User: The target is a CMP/dCMP-type deaminase domain-containing protein from an Armatimonadota bacterium: MAIPHRTAPKAVAISLVAYLHVVSESRPSKYFGGLLITDARGQPVEFVHNSVDAPSGFLWSGSEVRRVAVQVLAHSLFDGCLKSPALLVAPQALGPPAYCSEELAPSIPFAQVLGAGESGQTELSWIGSPPAPSTATSALAEELRRRKLLIEPFTRIERALREVYPQLSTSE

The starting minibinder is: MKYREALEQLAREAGVDASGPLADEAKLDREVESVMPFLVENSDGSEDIYAKLTYADGSTELLRFPYEDGKFVSRRFR

Structure prediction before any mutation:
Amino acid sequence: MAIPHRTAPKAVAISLVAYLHVVSESRPSKYFGGLLITDARGQPVEFVHNSVDAPSGFLWSGSEVRRVAVQVLAHSLFDGCLKSPALLVAPQALGPPAYCSEELAPSIPFAQVLGAGESGQTELSWIGSPPAPSTATSALAEELRRRKLLIEPFTRIERALREVYPQLSTSE
Amino acid sequence: MKYREALEQLAREAGVDASGPLADEAKLDREVESVMPFLVENSDGSEDIYAKLTYADGSTELLRFPYEDGKFVSRRFR
Repeated sequence: MAIPHRTAPKAVAISLVAYLHVVSESRPSKYFGGLLITDARGQPVEFVHNSVDAPSGFLWSGSEVRRVAVQVLAHSLFDGCLKSPALLVAPQALGPPAYCSEELAPSIPFAQVLGAGESGQTELSWIGSPPAPSTATSALAEELRRRKLLIEPFTRIERALREVYPQLSTSE
Repeated sequence: MKYREALEQLAREAGVDASGPLADEAKLDREVESVMPFLVENSDGSEDIYAKLTYADGSTELLRFPYEDGKFVSRRFR
């Protein structure tokens, strides 16, 4: 009997996933970042968070300040992380992926979550080329999709940030 | 403003020790269009100051000053 095994590669079973999210208060002089590290089943392994005071003033473009704030928060979150994730996931709403430049995480595959499309399926936008179907990265991403873990962890991060930072709770 | 002036302003306004970046003589006269300072507080209690420099030629550089031994000192990115 030939048993064709389509088991997840061993790398997927022990892989860690990083979920990066950033939220701001309604007065955008301060931004809050969260980096949640999970295993492939979505169980939390590590959570690091930070805040940044951005330059204030009406001379700065708000979108540029936000873009750089996200870059700064991401770098600092990764520098403080004690784990080595195999995949980084962030929401597309976070903005262009400059925050995952070569300085920050040059070797970590990175995908942005586009949300549920018209079909209701969560779509990914890979930074660079999508991983080939036979790779551990592709298998890990499909495992997260199968377990519905491409969006839920960002909700978890936002709740955690609102618990830690009272400023975020006052502007519901 | 010149890089020298931008770093001296950053040191004055944010309290960073800019002696490392100021020692880079090749950059001292480079024209900087903007400096955006950011104060980061991390969950482990550490603090960093980051400064995003935008040069006249459109290129950018991000400087980092972690808080160590009572002051913000310059460090290279990893």

How does it sit?

Advisor: Every structure and outcome here is computed rather than measured, with binding judged by a model's score for the interface. The binder's first strand pairs with a target strand, forming backbone hydrogen bonds to H49, S51 and D53. Binder F38 nestles between that strand and a target helix, against which binder Y50, K52 and L62 also rest. Binder S34 and M36 cover target W60.

User: What does the first trial, Y50K/L62M, do?

Advisor: Predicted binding is weaker, so the start remains the working design. Binder K50 gains a salt bridge to target D79, and M62 reaches target H75, but binder V40, N42 and F77 lose contacts. The new charge pairing may not compensate for removing an aromatic ring from the helix surface.

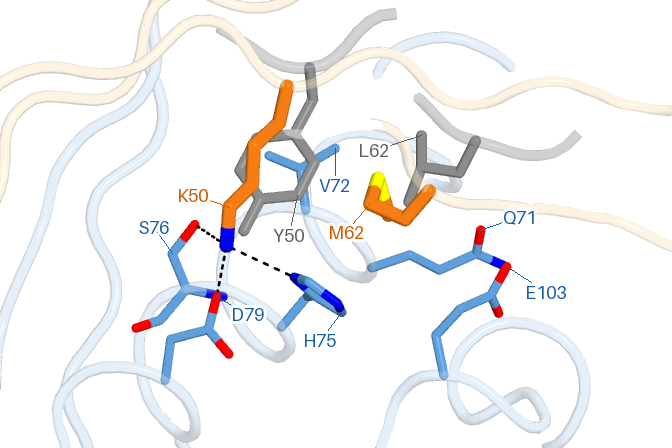
Y50K/L62M near target Q71, V72, H75, S76 and D79, with old side chains gray, new ones orange and target residues blue. The close-ups each come from a single predicted structure, whose polar contacts are dashed; the text follows the consensus of the predictions, so the two can differ.

User: And F38L/E41D?

Advisor: The pair is predicted to be neutral and is not kept. Leucine preserves the hydrophobic contacts of binder F38 except target P55. Binder D41 still pairs with target S51, though its charge lies near the likewise negative target D53.

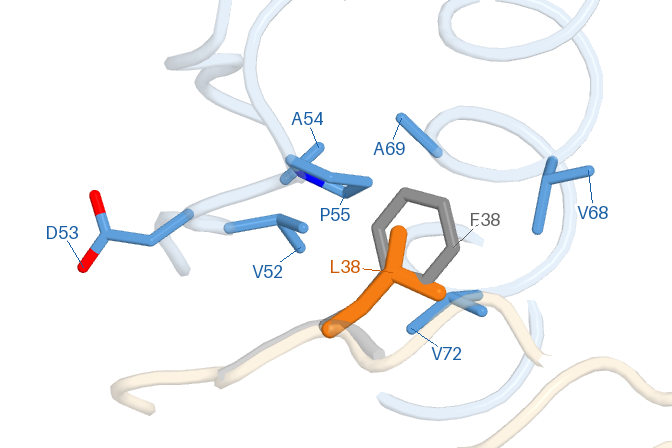
F38L among target V52, A54, P55, V68, A69 and V72.

User: What about E47R/D48T/F77R?

Advisor: Predicted binding is about the same, and the working design stands. Binder position 77 trades packing against target H75 for a salt bridge to D79, perhaps an even exchange. Neither R47 nor T48 steadily contacts the target.

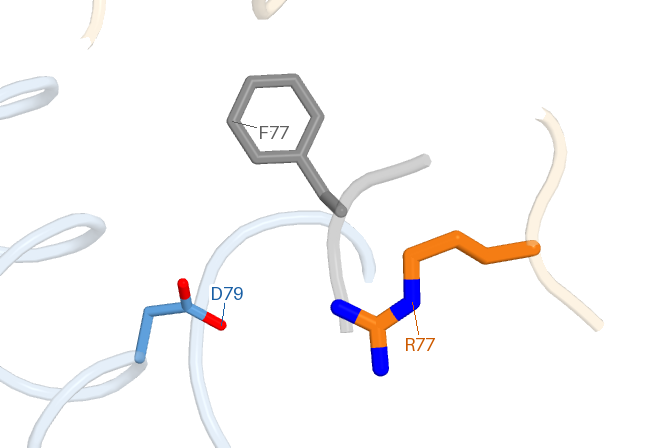
F77R beside target D79, with the old binder overlaid on the new pose.

User: How does S34L/F38Q/N42S fare?

Advisor: It is predicted to be strongly deleterious, and the binder cannot be placed reliably. Putting polar glutamine into the hydrophobic site of binder F38 is a plausible cause, but the residues touching target W60 and N50 change too.

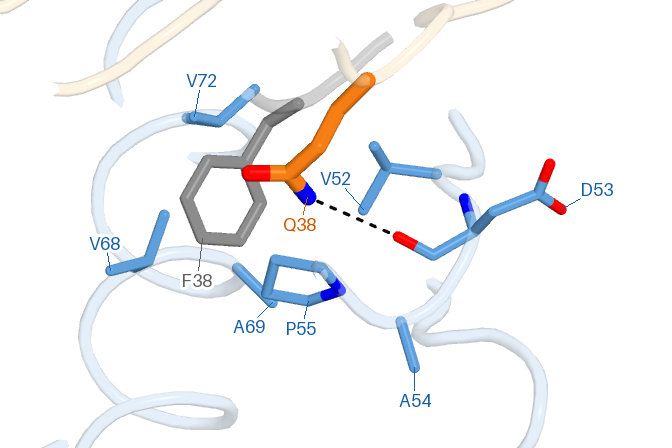
F38Q with target V52, A54, P55, V68, A69 and V72.

User: And E41Q/S43Q/K52Y?

Advisor: Predicted binding is stronger, making this the working design. Binder Q43, in a loop, keeps its bonds to target H49, adds one to N50 and packs against V48. Binder Y52 hydrogen-bonds to target R67, where lysine placed like charges together. Binder Q41 preserves the strand pairing. Both added contact and relieved repulsion could contribute.

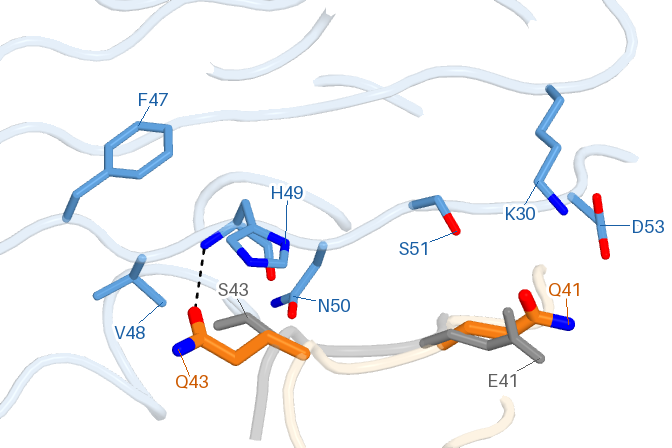
S43Q and E41Q along target V48, H49, N50, S51 and D53.

User: What happens with L39S/V40Y?

Advisor: This is expected to be a much weaker binder. Binder Y40 still touches target N50 and V52, but the pose shifts, and binder Q41 loses its backbone bond to target S51. Tyrosine may be too bulky for the paired strands.

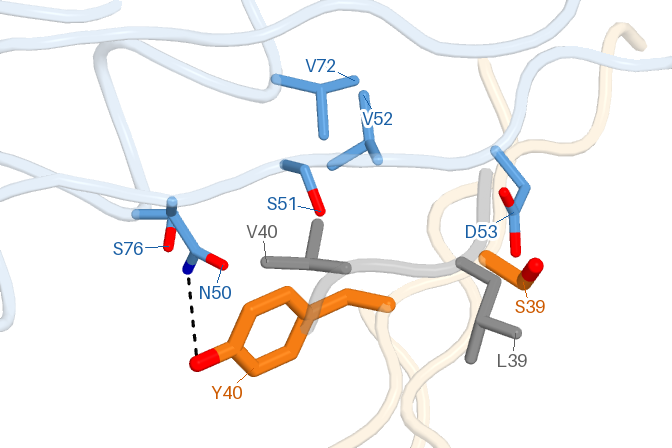
V40Y and L39S near target N50, S51, V52 and D53.

User: And V40A/Q41F/N42F?

Advisor: It is far inferior by the score. Binder A40 only grazes the target, F42 gives up asparagine's hydrogen bonds to target N50 and S76, and binder Q43 loses its backbone pairing. This end of the strand seems to loosen, despite new packing of binder F41 against target D53.

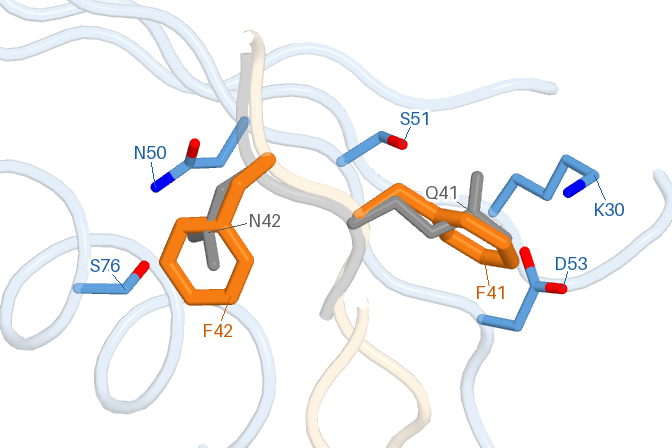
Q41F and N42F beside target N50, S51, D53 and S76.

User: What does E13D/P37V/L39P do?

Advisor: It is predicted to be beneficial, and all three mutations carry forward. Binder P39 keeps the backbone bond to target D53 and now packs against it, while binder L62 gains contact with target Q71. Proline may steady the strand's edge, though its effect is not isolated. Binder position 37 remains marginal, and 13 makes no lasting contact.

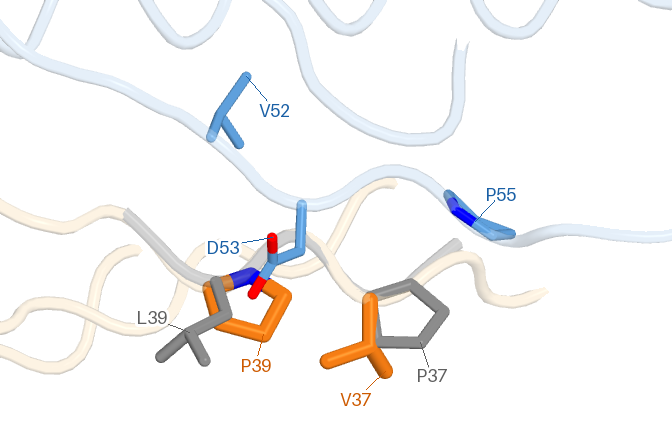
L39P and P37V near target V52, D53 and P55.

User: How about F38A/Q41M/R78Y?

Advisor: These mutations are expected to hurt. Alanine at binder 38 loses target V52, A54, V68 and A69, probably leaving the hydrophobic site underfilled. Binder M41 retains the backbone pairing, and Y78 has no steady partner.

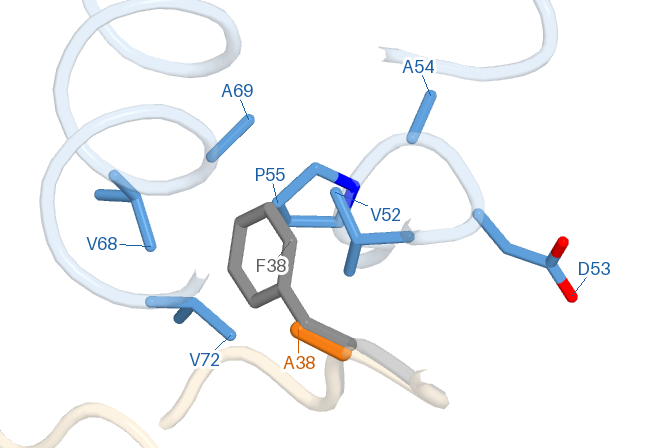
F38A among target V52, A54, P55, V68, A69 and V72.

User: And K2R/M36S/P39L?

Advisor: Predicted binding is weaker. Binder M36 rests against target P55, W60 and E64, whereas small, polar serine hardly reaches that patch. Reverting binder P39 also removes packing against target D53, so either loss could matter. Binder position 2 stays out of contact.

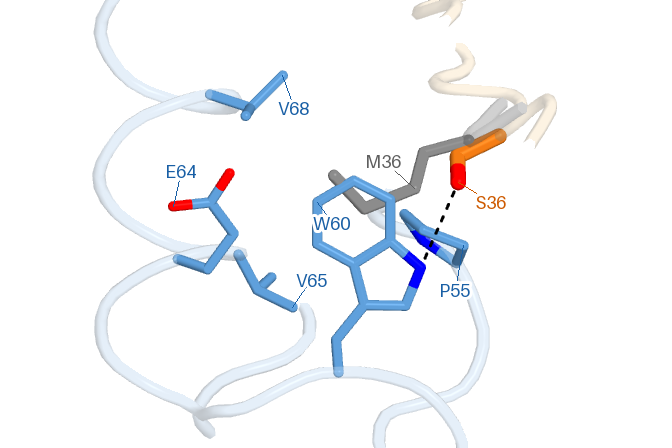
M36S near target P55, W60 and E64.

User: What comes of F38K/V40K/Y50S?

Advisor: It is predicted to be highly deleterious, with no dependable bound arrangement. The original side chains cover a nonpolar surface including target V52 and V72. Burying lysines there is probably costly, and serine offers little to replace a ring.

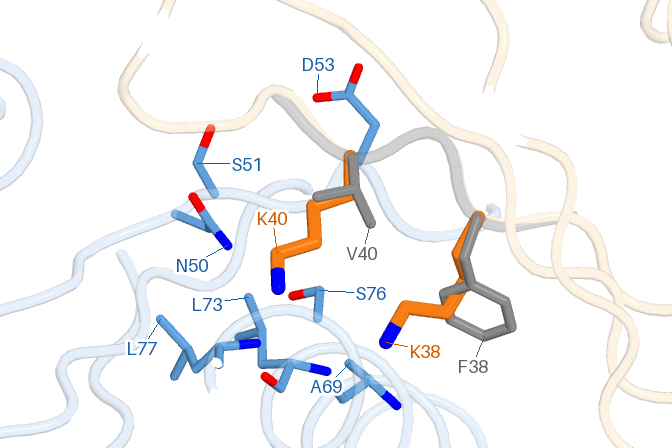
F38K and V40K, overlaid on the earlier design's pose, near target N50, S51, D53, A69 and S76.

User: And D69N/S74Y?

Advisor: This variant is superior by the score and becomes the working design. Neither loop position steadily touches the target before or after, and binder F77 loses contact with target E103. The contacts do not explain the gain.

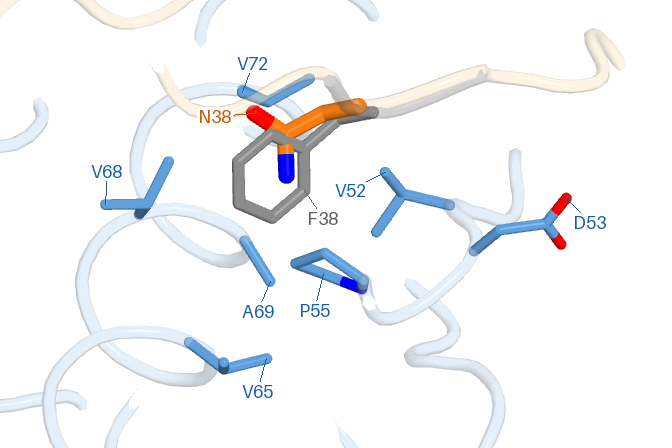
D69N, with no target residue near enough to draw.

User: What about F38Y/L62I?

Advisor: The pair is expected to hurt. Binder Y38 keeps phenylalanine's partners, while I62 loses target V72 and H75. The cost could come from burying a hydroxyl, from reduced packing against the helix, or both.

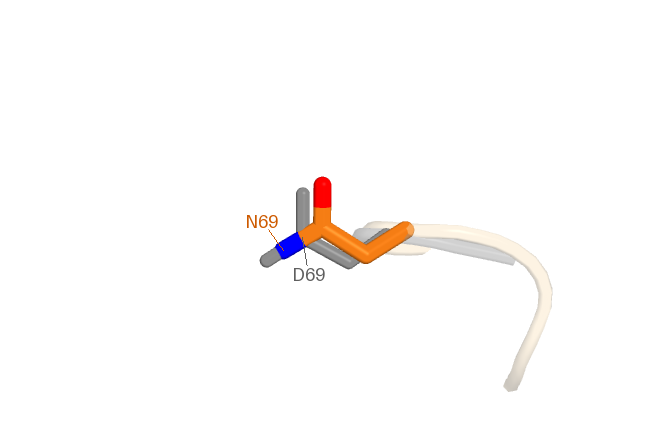

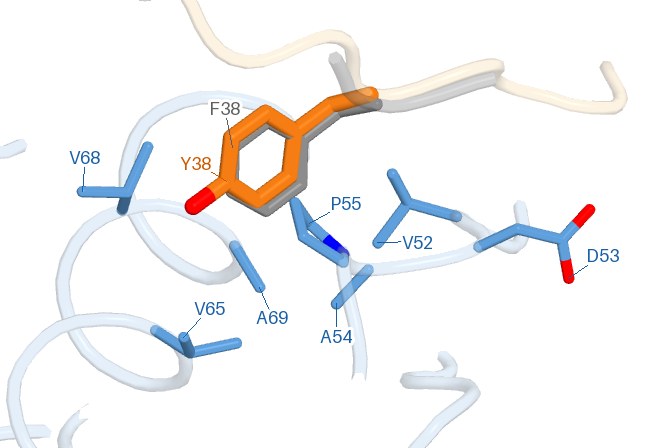

User: And P39K/Y50Q/F77M?

Advisor: Predicted binding is much weaker. Binder K39 no longer packs against target D53, and binder V40 and N42 lose their hold on target N50. Binder Q50 and M77 still touch the helix, but replacing three rings with flexible chains may unsettle the interface.

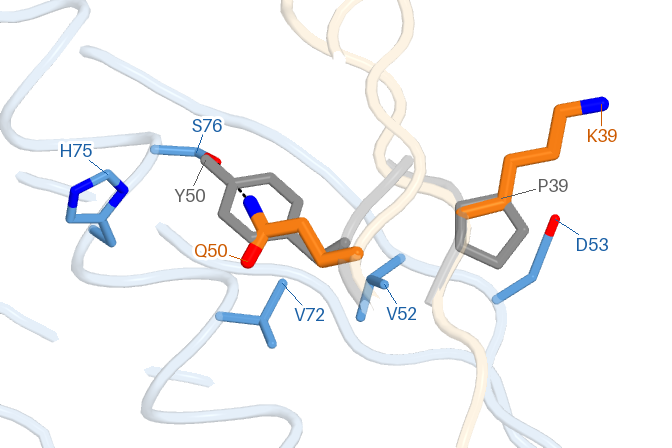
Y50Q and P39K near target V52, D53, V72, H75 and S76.

User: Which design is best overall?

Advisor: The one carrying E13D/P37V/L39P/E41Q/S43Q/K52Y/D69N/S74Y, which has a confidently modelled interface and is expected to be a far stronger binder than the start: MKYREALEQLARDAGVDASGPLADEAKLDREVESVMVFPVQNQDGSEDIYAYLTYADGSTELLRFPYENGKFVYRRFR

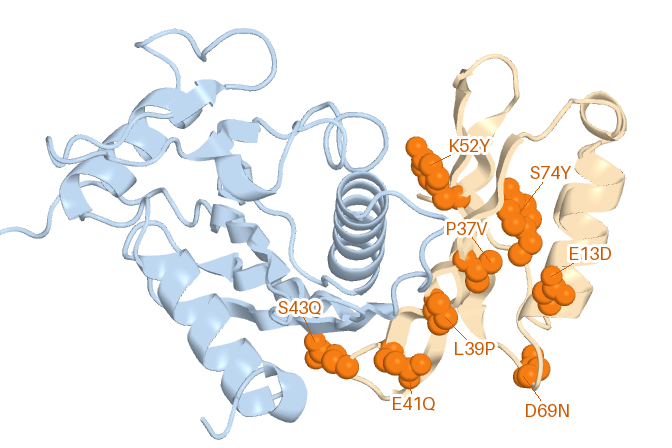
The final complex, with the target pale blue, the binder pale orange and side chains that differ from the start as orange spheres.

User: What does this target want from a binder?

Advisor: The predictions favor a strand paired with target H49 through D53, supported by hydrophobic packing against the neighboring helix. Binder position 38 suits phenylalanine, with leucine apparently tolerated. Around it, the favored binder residues are M36 over target W60, medium-sized V40, hydrogen-bonding N42, and aromatic Y50 and nonpolar L62 over target V72. Binder R64 pairs with target D79, though no trial varies it. Binder P39, Q43 and Y52 add contacts, but each arrives with other mutations, so individual credit is uncertain.

The predictions disfavor variants with small, polar or charged residues at binder 38, with alanine, tyrosine or lysine at 40, with serine at 36, or without the ring at 50.